# Substitutions in a minibinder against electron transfer flavoprotein subunit alpha

The target is a bacterial electron transfer flavoprotein subunit alpha.

Target sequence: MATVRDGVMPVPEPDHSRKAEIIREEITFNDNDFAVEVLRQEFEEKTVDLKSAPIIVAGGYGVGSKENFQLIQELADALGGEVAGSRAAVDAGFVPKERQVGQTGTTVRPKLYIAVGISGAVQHTAGMKDAKKIIAINNDPEAPIFKIAHYGIIGDLNEVVPKLITHFRKHQ

Starting binder: RNFFDFSEEELKKLIKKGVKKKGNKYYIYDPDVAVIVILYIAYNVINDDEDLEEKFEKLLKEIQ

Modelled complex:
């Protein structure tokens, strides 16, 4: 129980501006070897803004490996969009957690959402089902993602995605 | 920019042959057809071309 008299104000009322300056200082650290500097670097790595992205290309477990997830990055780059992933892709180490879409990640409403190798568990679709256009690419014709996709491509992502990348690069 | 070597008639035939409609959803099994359809959709989103989008959706709705 603190026993401070009413006439004493040890903490200034506008602490928000001071907190903002502290955050800015932590972001701009150069080459300090303080433990605080290391923790700040880890927090700054979460600067992607999926909620504002008009085009999202998302990869799921079906992408198969972190190396093959480069196809998702290349397609997103070709479209001027952002990369996302399902929880399963994040748990498998294919894509960072800050790019997770779904109930335990970010909820998004892009103009275009391309779901690549994503099964469509409810936890994932809850985060993206309100996208204006949904394209799904999956080799399982029974994948739940096809229940919400406006356009369903039943096929091999390793055939479809590279062809898309090639065509977009030609016409840029 | 032209993404396509197809006339409108060639596109219409390709869509009619390669795109299957079930309710308000479209399904594609042929990877070459899939690429063309995705390119059309993505191009319209990138360029905010509502007239081209309506034309493409009209072709899709004419299936069956």
């Amino acid at each position: 129980m603190a026993t401070v008299r009413d006439g004493v104000m040890p903490v200034p009322e506008p602490d928000h501006s001071r907190k903002a300056e502290i955050i800015r200082e932590e972001i701009t650290f150069n080459d300090n070897d303080f433990a605080v500097e290391v923790l700040r670097q880890e927090f700054e790595e979460k600067t992607v803004d999926l909620k504002s992205a008009p085009i999202i290309v998302a990869g799921g477990y079906g992408v198969g490996s972190k190396e093959n997830f480069q196809l998702i990055q290349e397609l997103a780059d070709a479209l001027g969009g952002e990369v996302a992933g399902s929880r399963a892709a994040v748990d498998a180490g294919f894509v960072p957690k800050e790019r997770q879409v779904g109930q335990t990640g970010t909820t998004v409403r892009p103009k275009l959402y391309i779901a690549v190798g994503i099964s469509g568990a409810v936890q994932h679709t809850a985060g993206m089902k309100d996208a204006k256009k949904i394209i799904a690419i999956n080799n399982d014709p029974e994948a739940p993602i096809f229940k919400i996709a406006h356009y369903g491509i039943i096929g091999d992502l390793n055939e479809v995605v590279p062809k898309l990348i090639t065509h977009f690069r030609k016409h840029q | 920019r032209n993404f396509f070597d197809f006339s409108e008639e060639e596109l219409k035939k390709l869509i009619k042959k390669g795109v299957k409609k079930k309710g308000n959803k479209y399904y594609i099994y042929d990877p070459d057809v899939a690429v063309i359809v995705i390119l059309y959709i993505a191009y319209n989103v990138i360029n905010d071309d509502e007239d081209l989008e309506e034309k493409f959706e009209k072709l899709l709705k004419e299936i069956q």

All structures and changes in binding described here are computed predictions rather than measurements.

## p.Asp32Tyr

With p.Asp32Tyr, the modelled interaction is about as strong as in the starting binder, the initial reference. Asp32, in the binder's second helix, forms a salt bridge with target Lys163, whereas tyrosine finds no lasting partner. The bridge appears dispensable.

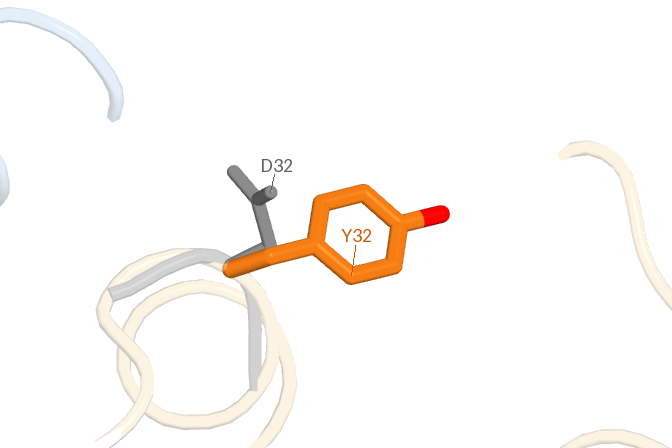
Close-up of p.Asp32Tyr with the old binder overlaid on the new pose, old side chain gray and new orange; target residues, blue in these views, are too distant to be drawn. Here and below, any dashes link polar atoms that lie close in one sampled model; the description keeps to bonds found in a majority of the models.

## p.Arg1His + p.Ile28Trp + p.Val35Asn

The modelled interaction gets much weaker with p.Arg1His + p.Ile28Trp + p.Val35Asn. Binder position 1 stays off the target. Trp28 preserves the strand's backbone hydrogen bonds to target Gly152 and Ile154, but neighboring Tyr26 loses its hold on target His150 and Tyr151. Asn35 puts a polar amide against target Leu164. Either strand distortion or this mismatch could be responsible.

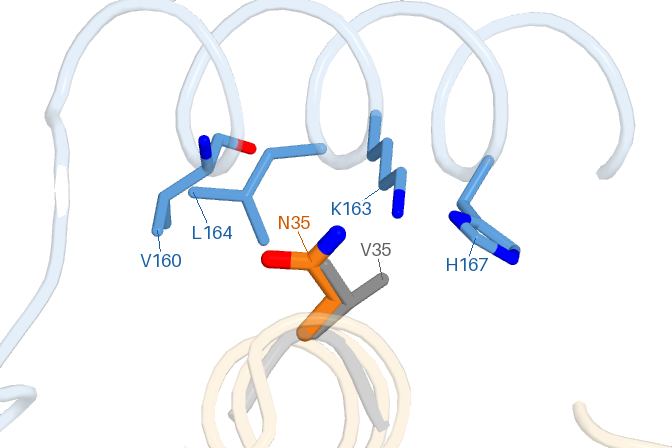
Close-up of p.Val35Asn with target Val160, Lys163, Leu164 and His167.

## p.Asp32Glu

The p.Asp32Glu candidate leaves the modelled interaction essentially unchanged. The longer acid retains the salt bridge and also lies against target Lys163, without evident benefit.

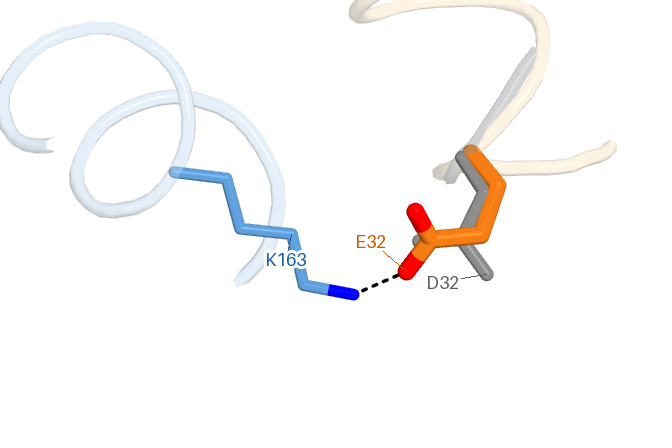
Close-up of p.Asp32Glu with target Lys163.

## p.Val35Trp

Little changes in the modelled interaction with p.Val35Trp. Like valine, tryptophan on the binder's second helix meets target Lys163, Leu164 and His167, and it also reaches His171. The site seems to accept bulk without rewarding it.

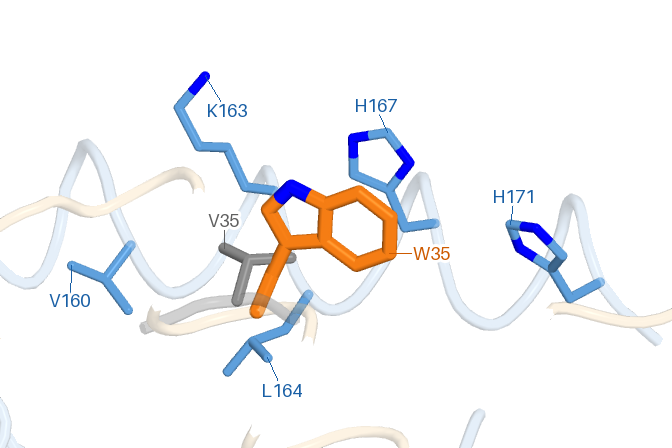
Close-up of p.Val35Trp with target Val160, Lys163, Leu164, His167 and His171.

## p.Pro31Met

After p.Pro31Met, the modelled interaction holds steady. Proline, near the start of the binder's second helix, touches target Glu159; methionine extends to Ile153, Gly155 and Val160 as well. Its flexibility may offset the added contact.

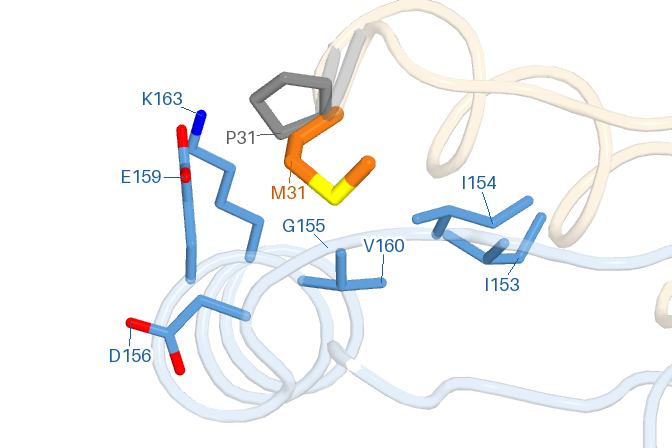
Close-up of p.Pro31Met with target Ile153 through Asp156, Glu159, Val160 and Lys163.

## p.Asn2His

The substitution p.Asn2His makes no appreciable difference to the modelled interaction. Asn2, in the binder's N-terminal loop, only grazes target His171, so little is lost when histidine stays clear of it.

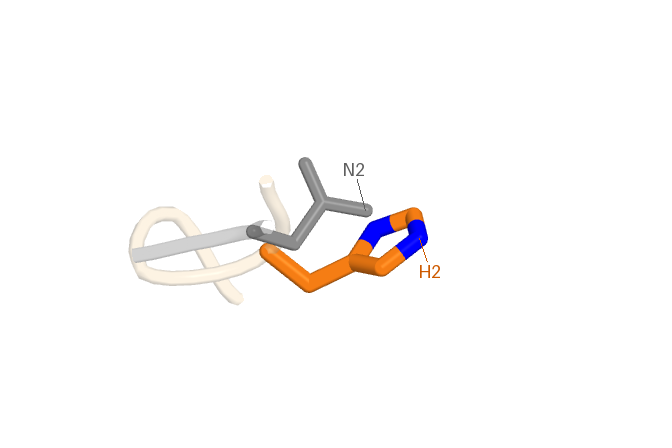
Close-up of p.Asn2His, with no target residue near enough to be drawn.

## p.Ile41Leu

With p.Ile41Leu, the modelled interaction gets stronger. This residue of the binder's second helix keeps its hydrophobic contacts with target Ile135 and Tyr151 but leaves Leu112. Leucine favors helices more than isoleucine does and may sit better against the target's sheet. Binder Tyr43 gains a hydrogen bond to target His167, although that bond also appears with p.Pro31Met and p.Asn2His, to no advantage. This candidate becomes the reference.

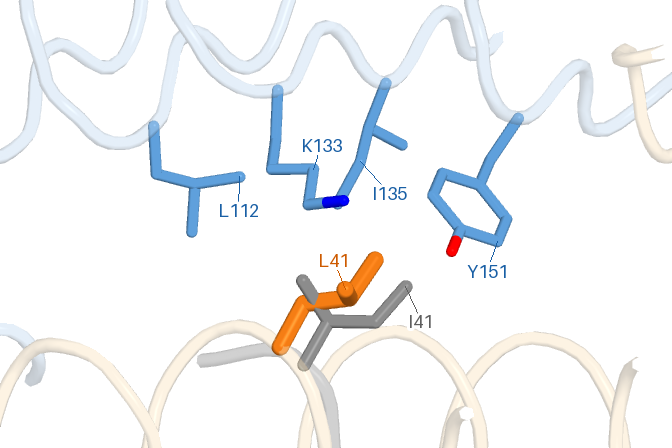
Close-up of p.Ile41Leu with target Leu112, Lys133, Ile135 and Tyr151.

## p.Ile38Gly

The modelled interaction weakens sharply with p.Ile38Gly. Binder Ile38 fills a hydrophobic patch formed by target Ile135, Ile153 and Leu164, where sheet meets helix. Glycine scarcely reaches this patch, probably leaving a cavity and loosening the binder's own helix.

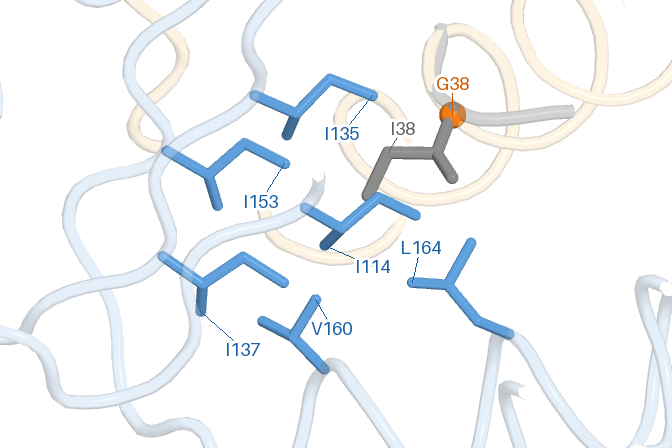
Close-up of p.Ile38Gly with target Ile114, Ile135, Ile137, Ile153, Val160 and Leu164.

## p.Tyr26Phe + p.Ile38Thr + p.Glu53Leu

Combining p.Tyr26Phe + p.Ile38Thr + p.Glu53Leu makes the modelled interaction far weaker. Binder Phe26 retains tyrosine's backbone bonds to target His150 and Gly152 and its contact with Tyr151. Position 53, in the third helix, has no stable target partner before or after. Thr38 loses target Ile153 and brings a hydroxyl into the hydrophobic patch, making it the likeliest cause, though it is not tested alone.

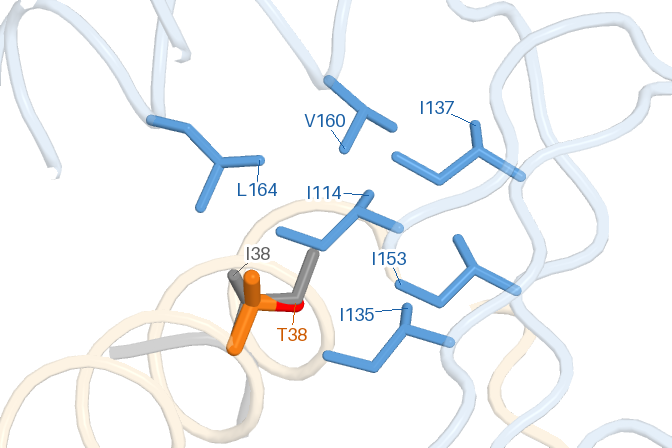
Close-up of p.Ile38Thr with target Ile114, Ile135, Ile137, Ile153, Val160 and Leu164.

## p.Tyr29Arg

For p.Tyr29Arg, the modelled interaction matches that of the reference. Both side chains, in the loop after the binder's second strand, rest against target Ile154. Arginine's aliphatic stem can apparently stand in for the ring.

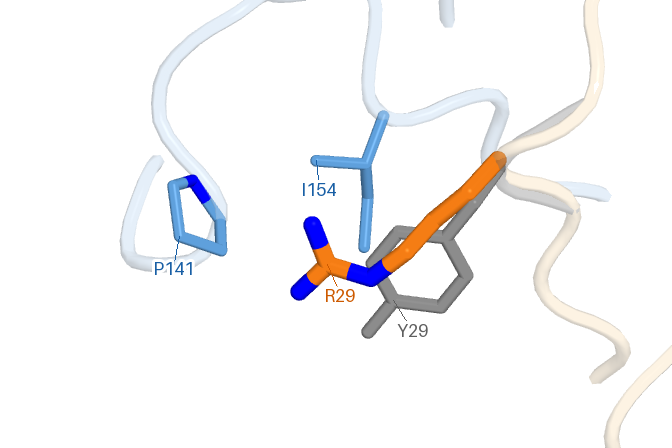
Close-up of p.Tyr29Arg with target Pro141 and Ile154.

## p.Tyr27Phe

The modelled interaction stays level with p.Tyr27Phe. The ring on the binder's second strand keeps target Ile154 and adds Phe146 and Gly152, suggesting that the hydroxyl is unnecessary.

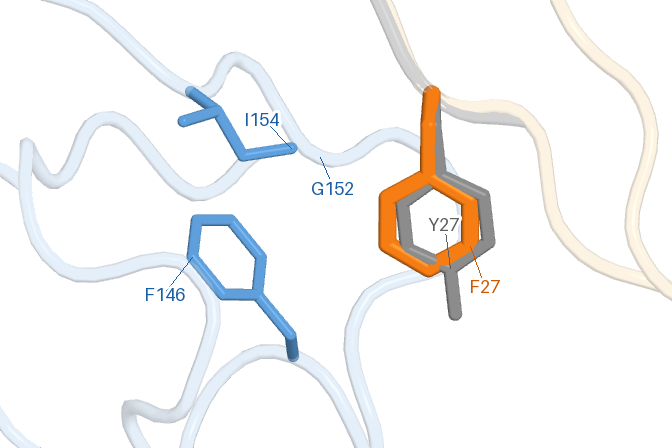
Close-up of p.Tyr27Phe with target Phe146, Gly152 and Ile154.

## p.Ala42Tyr

Introducing p.Ala42Tyr makes the modelled interaction weaker. Alanine on the binder's second helix only brushes target Leu79 and Leu112. Tyrosine reaches Ile55, Leu79 and Phe168 and hydrogen-bonds to the Leu79 backbone. However, binder Tyr43 loses its packing against target His167 and Phe168, and binder Ile46 leaves Leu79. The large ring seems to crowd out its neighbors.

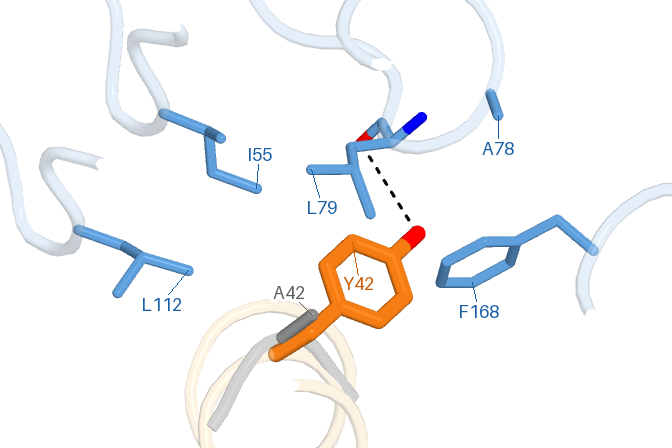
Close-up of p.Ala42Tyr with target Ile55, Ala78, Leu79, Leu112 and Phe168.

## p.Leu39Gln

With p.Leu39Gln, the modelled interaction gets weaker. Binder Leu39 lies against Leu164, His167 and Phe168 of the target's C-terminal helix. Glutamine keeps only Phe168, and binder Tyr43 loses its contacts with that helix. A polar amide probably suits this largely nonpolar surface poorly.

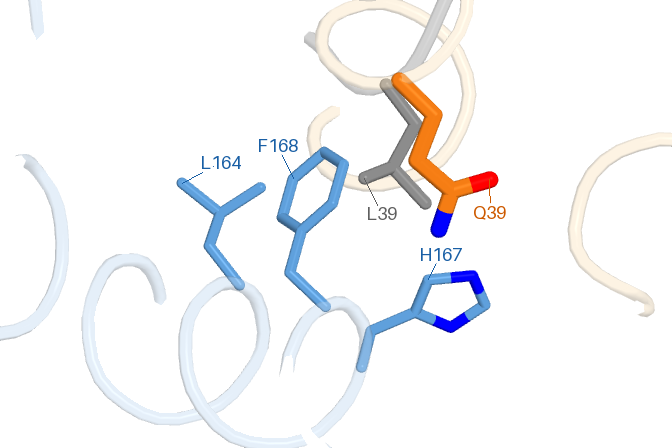
Close-up of p.Leu39Gln with target Leu164, His167 and Phe168.

## p.Tyr26Phe + p.Leu39Ala + p.Glu53Leu

The modelled interaction gets stronger with p.Tyr26Phe + p.Leu39Ala + p.Glu53Leu. Binder Phe26 maintains the strand pairing, and Leu53 remains off the target. Ala39 gives up target Leu164 but keeps His167 and Phe168. Meanwhile, the binder's N-terminal loop gains a backbone hydrogen bond from Phe3 to target His167 and a salt bridge from Asp5 to target Lys170.

A smaller residue 39 may let this loop settle, but no substitution can be credited individually. The other two also accompanied p.Ile38Thr, which reinforces the suspicion that threonine caused that loss. All three are carried into the new reference, alongside Leu41.

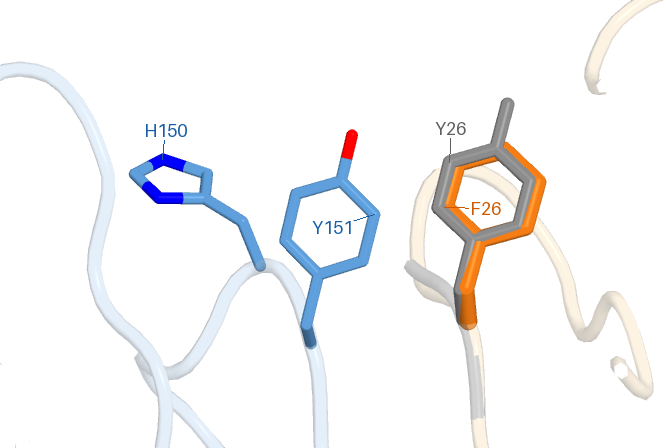
Close-up of p.Tyr26Phe with target His150 and Tyr151.

## p.Asn2Asp + p.Ala39Ile + p.Leu60Gly

Under p.Asn2Asp + p.Ala39Ile + p.Leu60Gly, the modelled interaction becomes much weaker. Binder Asp2 hydrogen-bonds to target His171 and Ile39 regains target Leu164, but the loop's bonds through Phe3 and Asp5 disappear. Gly60 removes the third helix's leucine contact with target Tyr151 and may destabilize that helix. These effects cannot be separated.

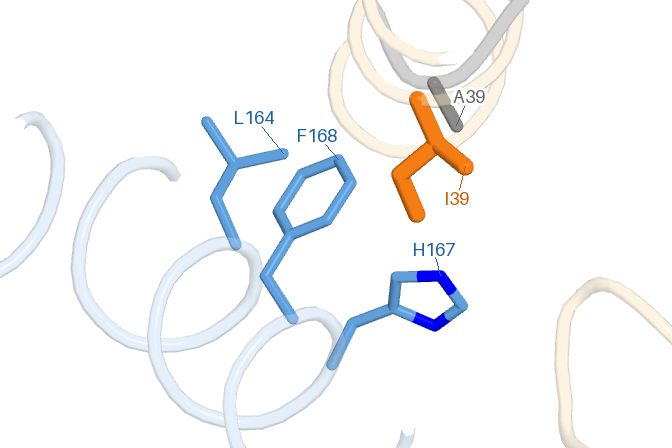
Close-up of p.Ala39Ile with target Leu164, His167 and Phe168.

## p.Tyr27Asn + p.Val45Met + p.Phe56Val

The candidate p.Tyr27Asn + p.Val45Met + p.Phe56Val has a far weaker modelled interaction. Binder Asn27 loses target Phe146, and Val56, in the third helix, no longer reaches target Tyr151. Met45, in the second helix, trades target Ile55 for Leu112 and Lys133 while keeping Lys111. Removing the aromatic rings is a plausible cause, although methionine may contribute.

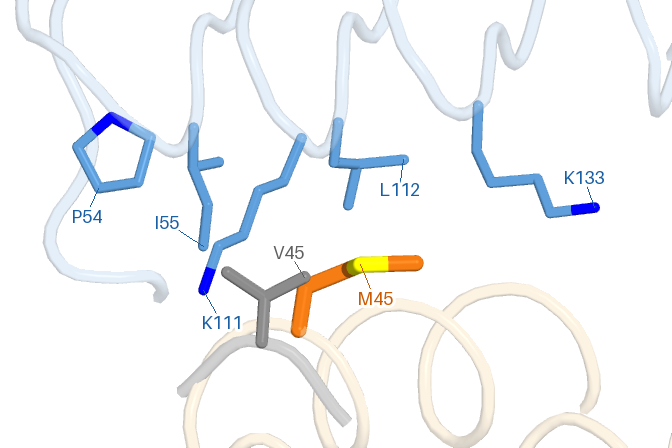
Close-up of p.Val45Met with target Pro54, Ile55, Lys111, Leu112 and Lys133.

## p.Tyr29Arg on the Phe26, Ala39, Leu53 background

On this reference, p.Tyr29Arg again leaves the modelled interaction about the same. Arginine preserves the contact with target Ile154, while binder Tyr27 loses its own at no apparent cost.

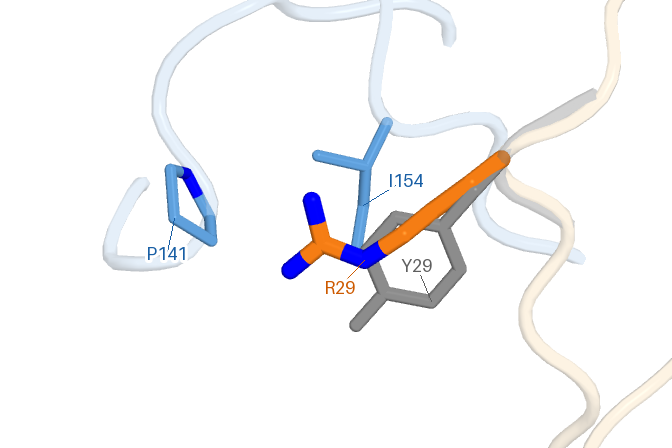
Close-up of p.Tyr29Arg with target Pro141 and Ile154.

## p.Lys25Arg + p.Tyr29Leu + p.Ala34Ser

The modelled interaction weakens greatly with p.Lys25Arg + p.Tyr29Leu + p.Ala34Ser. Arg25, on the binder's second strand, keeps the hydrogen bond to the backbone of target Lys147 and adds contact with Ala149. Leu29 makes only glancing contact with target Ile154, and Ser34 sets a hydroxyl against hydrophobic target Ile153. The Phe3 and Asp5 bonds also vanish. Poorer nonpolar packing may contribute, but the contacts identify no single cause.

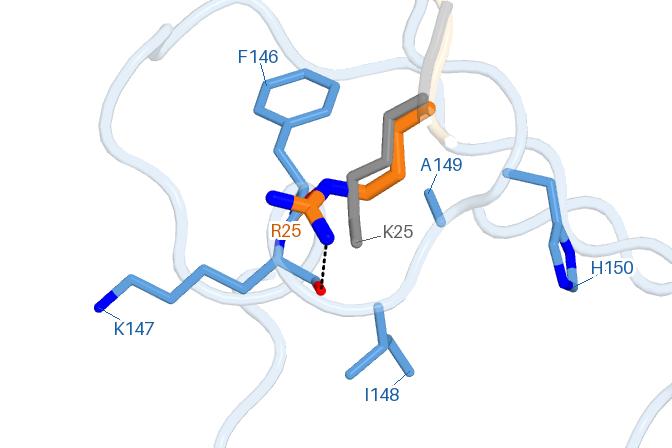
Close-up of p.Lys25Arg with target Phe146 through His150.

## p.Phe26His + p.Ile38Tyr + p.Tyr43Met

With p.Phe26His + p.Ile38Tyr + p.Tyr43Met, the modelled interaction gets far weaker. The binder cannot be placed reliably, so its new contacts are unknown. In the reference, Phe26 meets target Tyr151, Ile38 fills the hydrophobic patch, and Tyr43 hydrogen-bonds to target His167. Tyrosine may be too large for position 38, but all three sites change together.

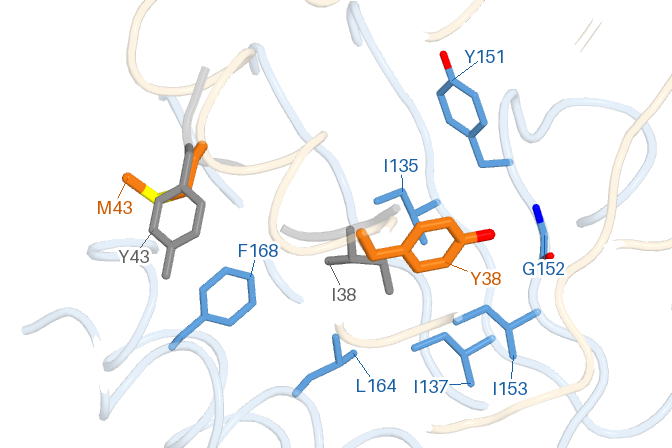
Close-up of p.Ile38Tyr and p.Tyr43Met with target Ile135, Ile137, Tyr151, Gly152, Ile153, Leu164 and Phe168.

## The resulting design

The best design overall carries p.Tyr26Phe + p.Leu39Ala + p.Ile41Leu + p.Glu53Leu. Its modelled interaction is stronger than that of the starting binder, and its interface is predicted with confidence.

Final binder: RNFFDFSEEELKKLIKKGVKKKGNKFYIYDPDVAVIVIAYLAYNVINDDEDLLEKFEKLLKEIQ

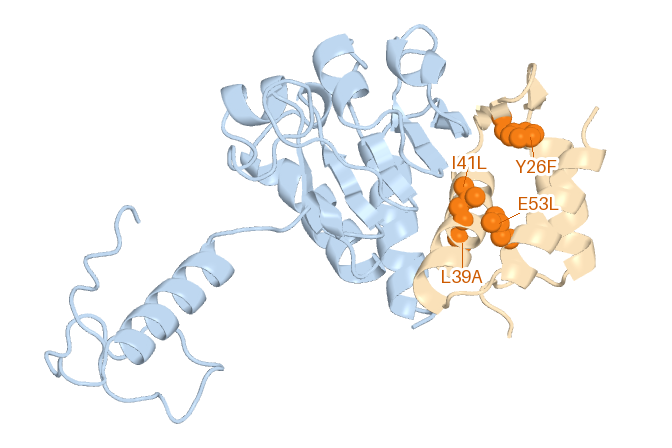
The final complex, with the target pale blue, the binder pale orange and the side chains that differ from the start as orange spheres.

## What the predictions favor against this target

The predictions favor a binder that extends the target's sheet and lays a hydrophobic helix beside it. Binder residues 26 and 28 pair through their backbones with target His150, Gly152 and Ile154, and either tyrosine or phenylalanine serves at 27.

On the helix, Ile38 appears central, filling the space between target Ile135, Ile153 and Leu164. Leucine is preferred to isoleucine at 41, and alanine to tyrosine at 42. Position 39 seems to suit a nonpolar residue, with alanine in the best combination. Binder Phe56 and Leu60 join Phe26 and Leu41 around target Tyr151 and are probably worth keeping, as are Tyr43 and the loop contacts with the target's C-terminal helix.

Binder positions 2, 29, 31, 32 and 35 tolerate the single substitutions tried, without predicted gain. The changes to avoid are emptying the patch at 38, crowding position 42 and placing glutamine at 39. Polar residues at 34, 35 and 38 are also suspect, though they appear only in combinations.